The target is phosphoribosyl-ATP pyrophosphatase from Planctomycetota.

Target sequence: MTVPNPESSDLESSDSLEALSRLMQTLRDRAQQMPEGSYTTKLMAGGSAKIGGKIREEAEELIEAADESGDQGREHFIYEAGDLIYHTMVMLAWRGVDLTEVAAELARREGTSGLTEKANRKNNENVP

Starting minibinder sequence: SDVMTLEELRELRRAVGEAIRIVRREKSAEVAARLAERILAWLQEDPENKARRHYGYMMAKVIATTDAEESLEKLEELREIAEFAIAEVLSQ

Backbone model:
Amino acid sequence: MTVPNPESSDLESSDSLEALSRLMQTLRDRAQQMPEGSYTTKLMAGGSAKIGGKIREEAEELIEAADESGDQGREHFIYEAGDLIYHTMVMLAWRGVDLTEVAAELARREGTSGLTEKANRKNNENVP
Amino acid sequence: SDVMTLEELRELRRAVGEAIRIVRREKSAEVAARLAERILAWLQEDPENKARRHYGYMMAKVIATTDAEESLEKLEELREIAEFAIAEVLSQ
């Protein structure tokens, strides 16, 4: 006798994060190949000014979507967040920086902030 | 469903490619908006499909755009994202 499996969300989350890694690799390949007719090539040919313009545009659209209500508003907000992340990754690829380097820096900040804060005054406060 | 089939993605790419060719010729944001409205209607034929809804948001941006060159760039972005999705399906 089998019971229904209610849990699949953890696997979907892992697959979704791996999708960002695969997209980042594609964008890095596009930055090296610069294929003719590609949207990514047009953006990268325009350099930081053109890519930055798209980033600003998508950031503004994300902010506007943040106030939209209901299921449609939530889904639209997720789309705008993805579009901002996408164009940020285009900038990274153009600059020759991998997404893993950004992730490592953010992890360093979290570890430094948390560990430093806990260590600085923890022992002084515990002495009776 | 959360994904589009390979055949659906190829149809999307074809329709957007045709729209790009027309907009390059006409240089008109109004033409781009009308073509995007037709593609959006097709995407909405399966409102339960999450990927179709996400491409729909991209089409809505084209519909709202009033500059022909910006319209063209948004269509080119959409085509490239569809091409990434096609490549992803084919790699599996």

Every structure and outcome here comes from computational prediction, and none has been measured in an assay.

The first mutant carries Lys61Val, in the binder's third helix, where the lysine forms salt bridges with the target's Glu58, Glu61, Glu80 and Asp83. Predicted binding after Lys61Val is far weaker than for the starting design. The binder can no longer be placed on the target with confidence, probably because a short, uncharged valine cannot pair with this acidic cluster.

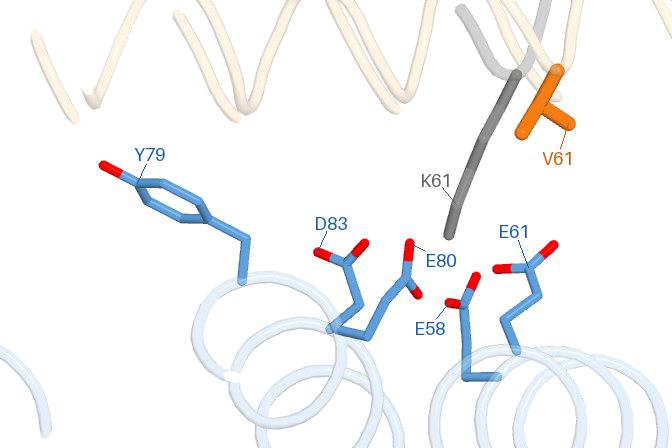
Lys61Val beside target Glu58, Glu61, Glu80 and Asp83, with the old side chain in gray, the new one in orange and target residues in blue. Only one of the repeated predictions is pictured each time, with dashes for its possible hydrogen bonds; some don't hold up in repeat predictions, and the text doesn't count them.

Tyr57Gln/Glu76Gln changes two helices. Binder Tyr57, in the third, hydrogen-bonds to target Glu75 and rests against it, His76 and Tyr79, while binder Glu76, in the fourth, forms a salt bridge with target Lys42. What the pair does is reduce predicted binding. Gln57 still meets His76 and Tyr79 but loses Glu75, and Gln76 only grazes the target. Either loss could be responsible.

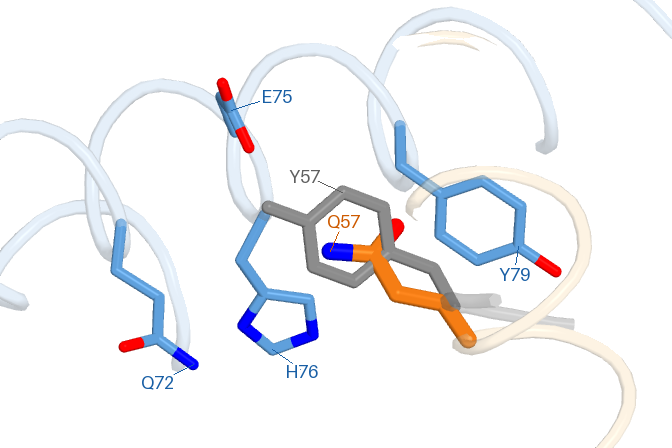
Tyr57Gln with target Gln72, Glu75, His76 and Tyr79.

Glu76Gln/Glu80Asn removes two acids from the fourth helix. Binder Glu76 pairs with target Lys42, and binder Glu80 pairs with target Arg30 while hydrogen-bonding to Ser38, Thr40 and the backbone of Tyr39 and Thr40. Computed binding strength for this mutant seems much lower than for the starting design. No reliable bound arrangement emerges, and asparagine may be too short, as well as uncharged, to maintain that network.

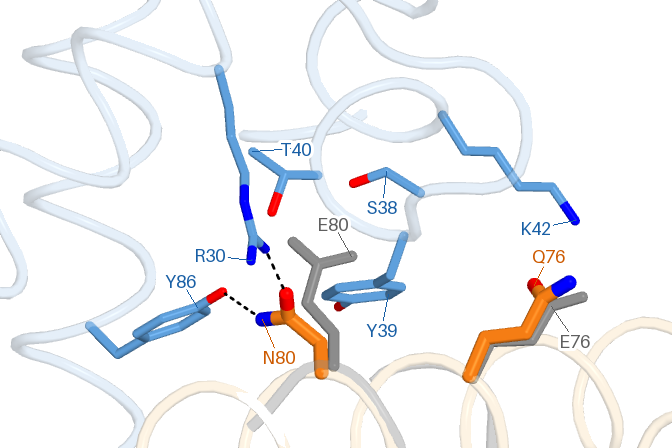
Glu76Gln/Glu80Asn with target Arg30, Ser38, Tyr39, Thr40 and Lys42.

Here Glu76Arg/Glu77Asp is examined. It reverses the charge facing target Lys42 and shortens binder Glu77, which lies against target Tyr39 near the similarly charged Asp83. Modelled binding is greatly diminished by it. The complex is too uncertain for contacts to be read, but arginine plausibly repels Lys42, while aspartate keeps a negative charge near Asp83.

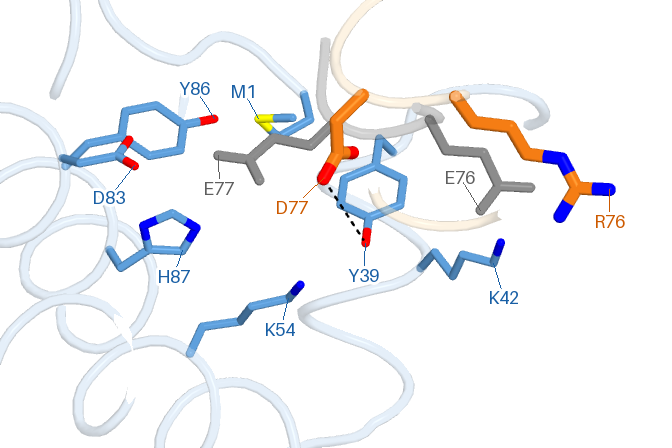
Glu76Arg/Glu77Asp with target Tyr39, Lys42, Asp83 and nearby residues.

Glu76Met exchanges the binder's salt bridge to target Lys42 for a flexible, nonpolar side chain. As predicted here, it is a non-event for binding, and the starting design stays in place. Met76 lies against target Tyr39 and Lys42, and binder Glu69 takes up a salt bridge to that lysine. These contacts may make up for the one removed.

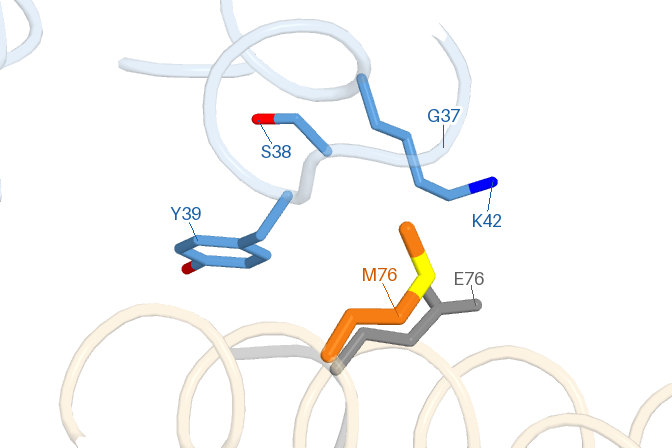
Glu76Met with target Gly37, Ser38, Tyr39 and Lys42.

Phe84Leu alters a fourth-helix residue whose ring nestles among target Leu23, Thr26, Leu27, Arg30 and Tyr86. Expected binding after Phe84Leu is about the same, and the mutation is not kept. Leucine makes only glancing contact with Leu23, Thr26 and Arg30. The contacts do not explain why so much packing can go at no clear cost.

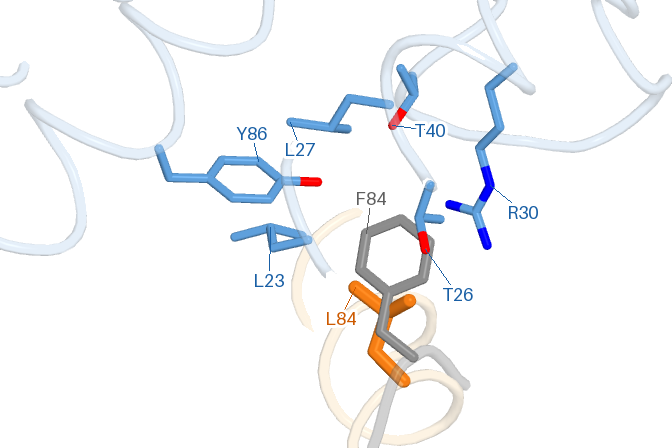
Phe84Leu with target Leu23, Thr26, Leu27, Arg30 and Tyr86.

Glu80Ala/Phe84Gln replaces both that ring and the binder glutamate that ties into target Arg30 and residues 38 to 40. In the prediction, what this does is reduce binding. Ala80 holds no lasting contact, Gln84 merely brushes Arg30, and the binder shifts, with its Met58 leaving target Tyr79. Losing polar and nonpolar contacts together seems to unsettle even the neighbouring helix, though the two mutations' shares cannot be separated.

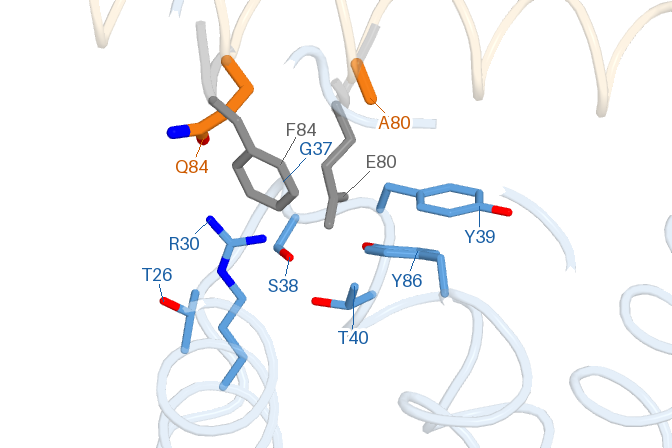
Glu80Ala/Phe84Gln with target Thr26, Arg30, Tyr39, Thr40 and Tyr86.

Glu77Tyr puts an aromatic ring where the binder's glutamate touches target Tyr39 and sits close to Asp83. Predicted binding strength for this mutant is much higher than for the starting design, making it the best design so far and the base for what follows. Tyr77 fits against target Tyr39, Asp83, Tyr86 and His87 and hydrogen-bonds to Asp83. Nearby, binder Glu73 gains a salt bridge to target Lys54 and binder Ile81 meets Tyr86, although binder Glu76 and Glu80 lose some packing. The likely lesson is that one mutation can do two jobs, turning a repulsion between acids into a hydrogen bond and filling space among aromatic rings.

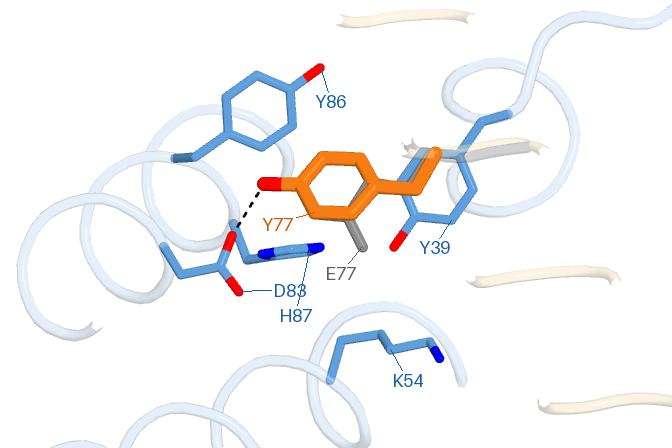
Glu77Tyr with target Tyr39, Lys54, Asp83, Tyr86 and His87.

Next comes Lys50Gly, at a lysine in the binder's third helix that only skims target Glu75. Computed binding is essentially unaffected by it, so the lysine stays. Gly50 has no persistent target contact, and elsewhere binder Arg79 gains a hydrogen bond to the backbone of target Gly37. The lysine probably contributes little to the interface.

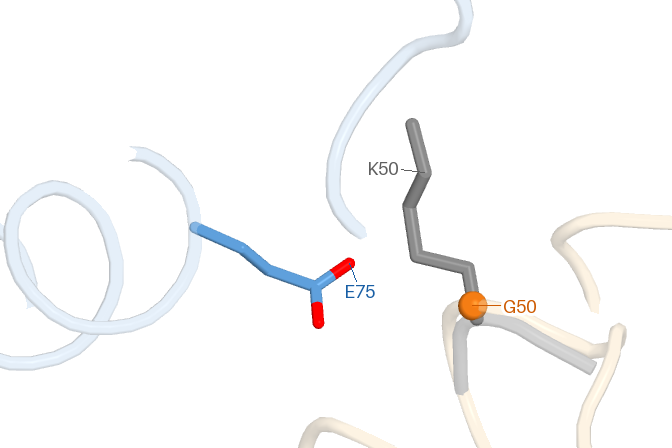
Binder mutation Lys50Gly with target Glu75.

Glu73Arg/Glu76Val changes two fourth-helix acids, Glu73 bridging to target Lys50 and Lys54, and Glu76 to target Lys42. On the computed evidence, the pair is a large loss for binding. Arg73 brings positive charge next to target Lys50, Val76 leans on target Tyr39, and binder Phe84 loses contact with target Thr26 and Arg30. Trading salt bridges for repulsion is a likely cause, though neither mutation is tested alone.

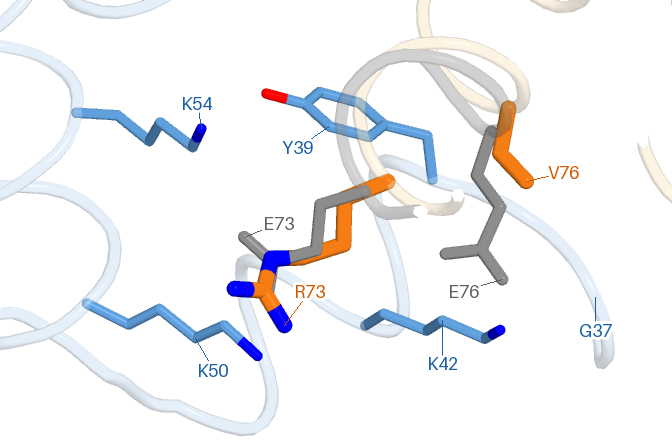
Glu73Arg/Glu76Val with target Tyr39, Lys42, Lys50 and Lys54.

Glu76Met/Leu78Ala again replaces the binder's partner for target Lys42 with methionine, and also trims a fourth-helix leucine that has no regular contact with the target. Predicted binding after these mutations is stronger, and both join Tyr77 in the best design so far. Met76 settles against target Tyr39 and Lys42, while Ala78 stays out of the interface. Since Glu76Met alone makes no clear difference in the starting design, the gain could come from Ala78, from methionine sharing Tyr39 with the new Tyr77, or from both. The contacts do not decide the matter.

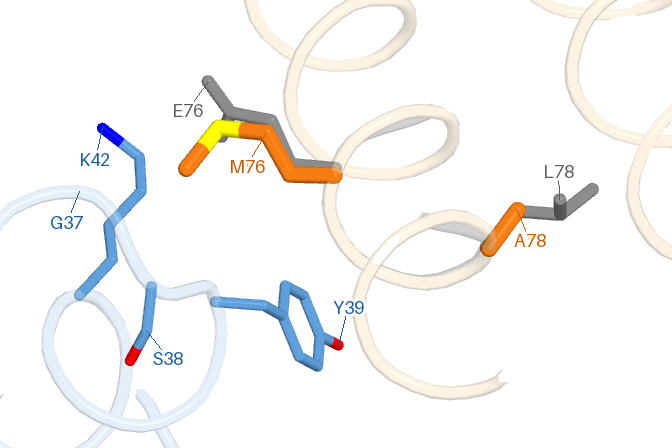
Glu76Met/Leu78Ala with target Gly37, Ser38, Tyr39 and Lys42.

Glu73Lys reverses the charge of a binder residue that now touches target Lys42 and forms salt bridges with target Lys50 and Lys54. What Glu73Lys does, basically, is reduce expected binding. The new lysine still touches Lys42, but both bridges are gone and its charge sits near target Lys50. This suggests that the patch needs a complementary charge and that contact alone is not enough.

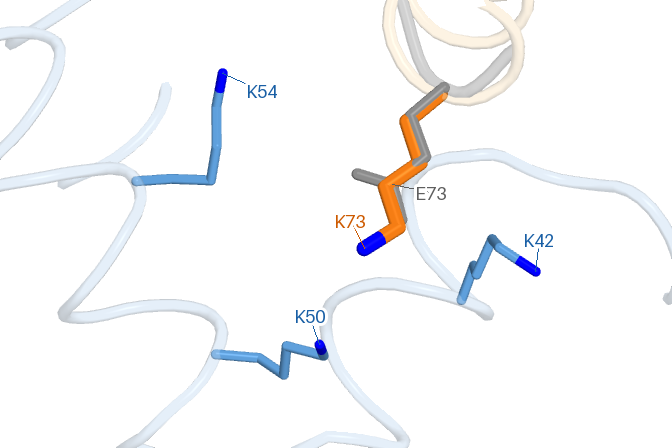
Glu73Lys with target Lys42, Lys50 and Lys54.

Glu80Leu puts a nonpolar side chain in place of the binder glutamate that pairs with target Arg30 and hydrogen-bonds to Thr40 and the backbone of Tyr39 and Thr40. Modelled binding strength for this mutant seems far lower than for the best design so far. Leu80 retains only the packing against Tyr39, and binder Phe84 loses target Leu27. Leucine offers similar bulk but cannot accept hydrogen bonds, so the carboxylate is probably what matters.

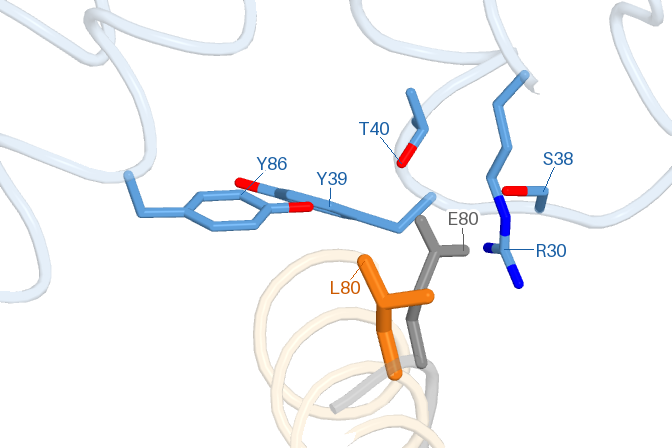
Binder mutation Glu80Leu with target Arg30, Ser38, Tyr39 and Thr40.

Here Glu73Gln/Phe84Tyr is examined. It neutralizes the binder's partner for target Lys50 and Lys54 and adds a hydroxyl to the ring lying among target Leu23, Thr26, Leu27, Arg30 and Tyr86. Predicted binding is diminished by it. Gln73 makes only faint contacts, while Tyr84 gains a hydrogen bond to Tyr86 but parts from Leu27 and Arg30. The new bond apparently does not repay the lost salt bridges and packing.

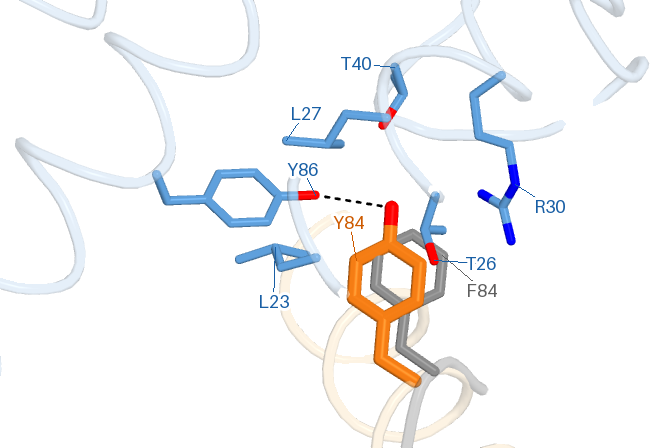
Phe84Tyr with target Leu23, Thr26, Leu27, Arg30 and Tyr86.

Lys61Arg/Glu80Thr keeps a positive charge facing the target's acidic cluster and shortens the binder residue that engages target Arg30, Tyr39 and Thr40. Going by the prediction, it is a heavy loss for binding. Arg61 still bridges to target Glu58, Glu80 and Asp83, though it only rests against Glu61, whereas binder Thr80 scarcely reaches the target. The Glu80Leu result makes threonine the likelier cause, but a cost from arginine cannot be excluded.

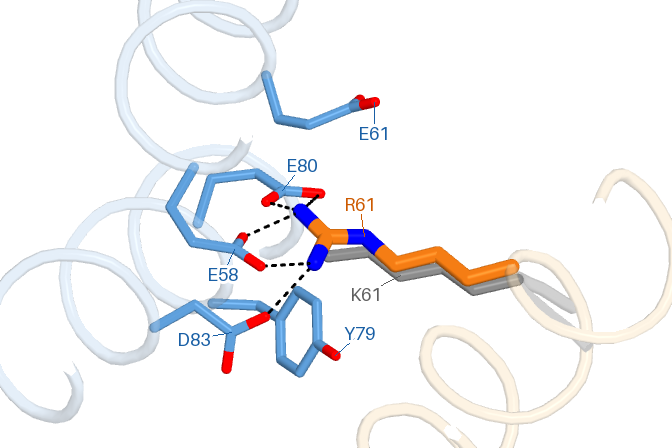
Lys61Arg with target Glu58, Glu61, Tyr79, Glu80 and Asp83.

Glu37Arg reverses a charge in the binder's second helix, at a position with no stable target contact. Computed binding after Glu37Arg is about the same, and the mutation is not carried forward. Arginine does not engage the target either, which is presumably why this reversal matters so much less than the one at binder position 73.

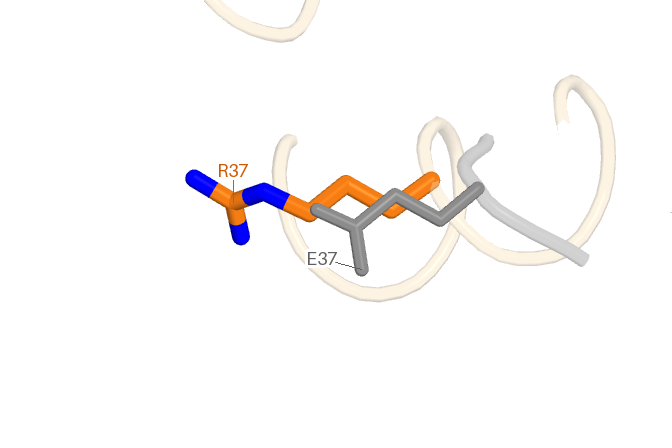
Glu37Arg, with no target residue near enough to be drawn.

Tyr57Phe removes the hydroxyl from the binder ring that hydrogen-bonds to target Glu75 and lies against Glu75, His76 and Tyr79. What it does is leave predicted binding much as it was, so tyrosine is retained. Phe57 loses the hydrogen bond but keeps all three packing partners, implying that the hydroxyl is dispensable while the ring remains.

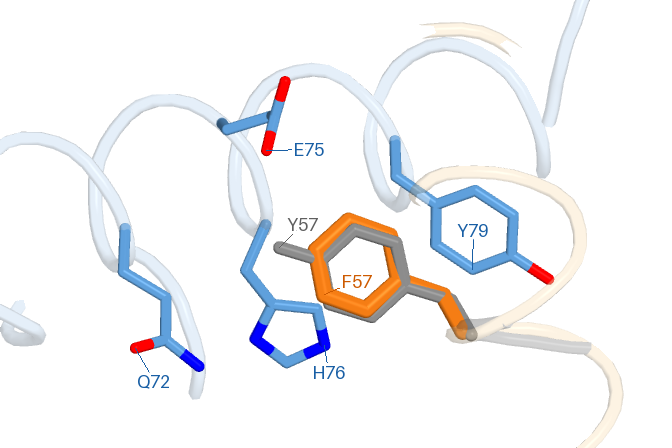
Tyr57Phe with target Gln72, Glu75, His76 and Tyr79.

Lys74Ser shortens a lysine in the binder's fourth helix that forms a salt bridge with target Glu57 but also sits near target Lys54. As modelled, it is a non-event for binding and is not adopted. Ser74 makes no consistent contact, and binder Lys61 picks up target Glu57 while releasing target Glu80 and Asp83. Removing an attraction and a repulsion together may roughly cancel out.

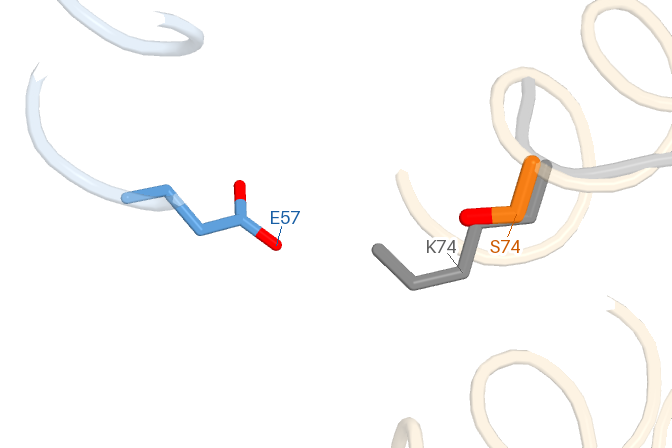
Lys74Ser with target Glu57.

The best design overall is Glu76Met/Glu77Tyr/Leu78Ala, which has a confidently modelled interface and is predicted to bind far more strongly than the starting design.

Final sequence: SDVMTLEELRELRRAVGEAIRIVRREKSAEVAARLAERILAWLQEDPENKARRHYGYMMAKVIATTDAEESLEKLMYAREIAEFAIAEVLSQ

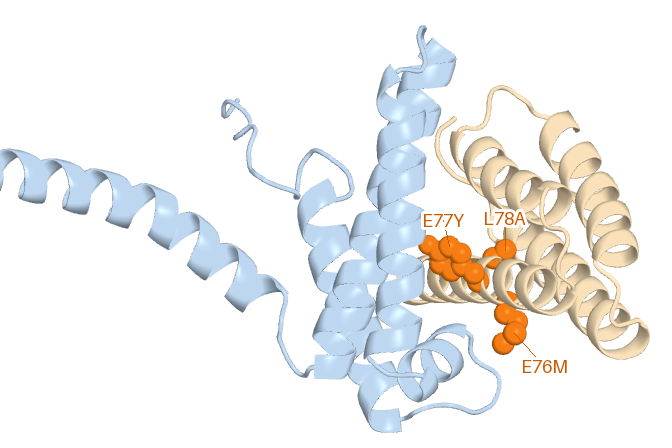
The whole final complex, with the target in pale blue, the binder in pale orange and the side chains changed by Glu76Met/Glu77Tyr/Leu78Ala as orange spheres.

Against this target, the predictions favor a binder whose third and fourth helices match each charged patch in turn. That means a positive side chain at position 61 for the target's Glu58, Glu61, Glu80 and Asp83, an acid at 73 for target Lys50 and Lys54, and a glutamate at 80 for target Arg30 and the backbone of Tyr39 and Thr40. At binder position 77 they strongly favor tyrosine, which fits among target Tyr39, Tyr86 and His87 and hydrogen-bonds to Asp83.

Other binder positions allow more freedom. Either tyrosine or phenylalanine serves at 57, and either phenylalanine or leucine at 84, at least in the starting design. Methionine at 76 is favored in company with Tyr77 and Ala78, while the mutations tried at 37, 50 and 74 make little difference. The predictions argue against a small nonpolar residue at 61, a positive charge at 73, an acid at 77 next to target Asp83, and giving up the carboxylate at 80.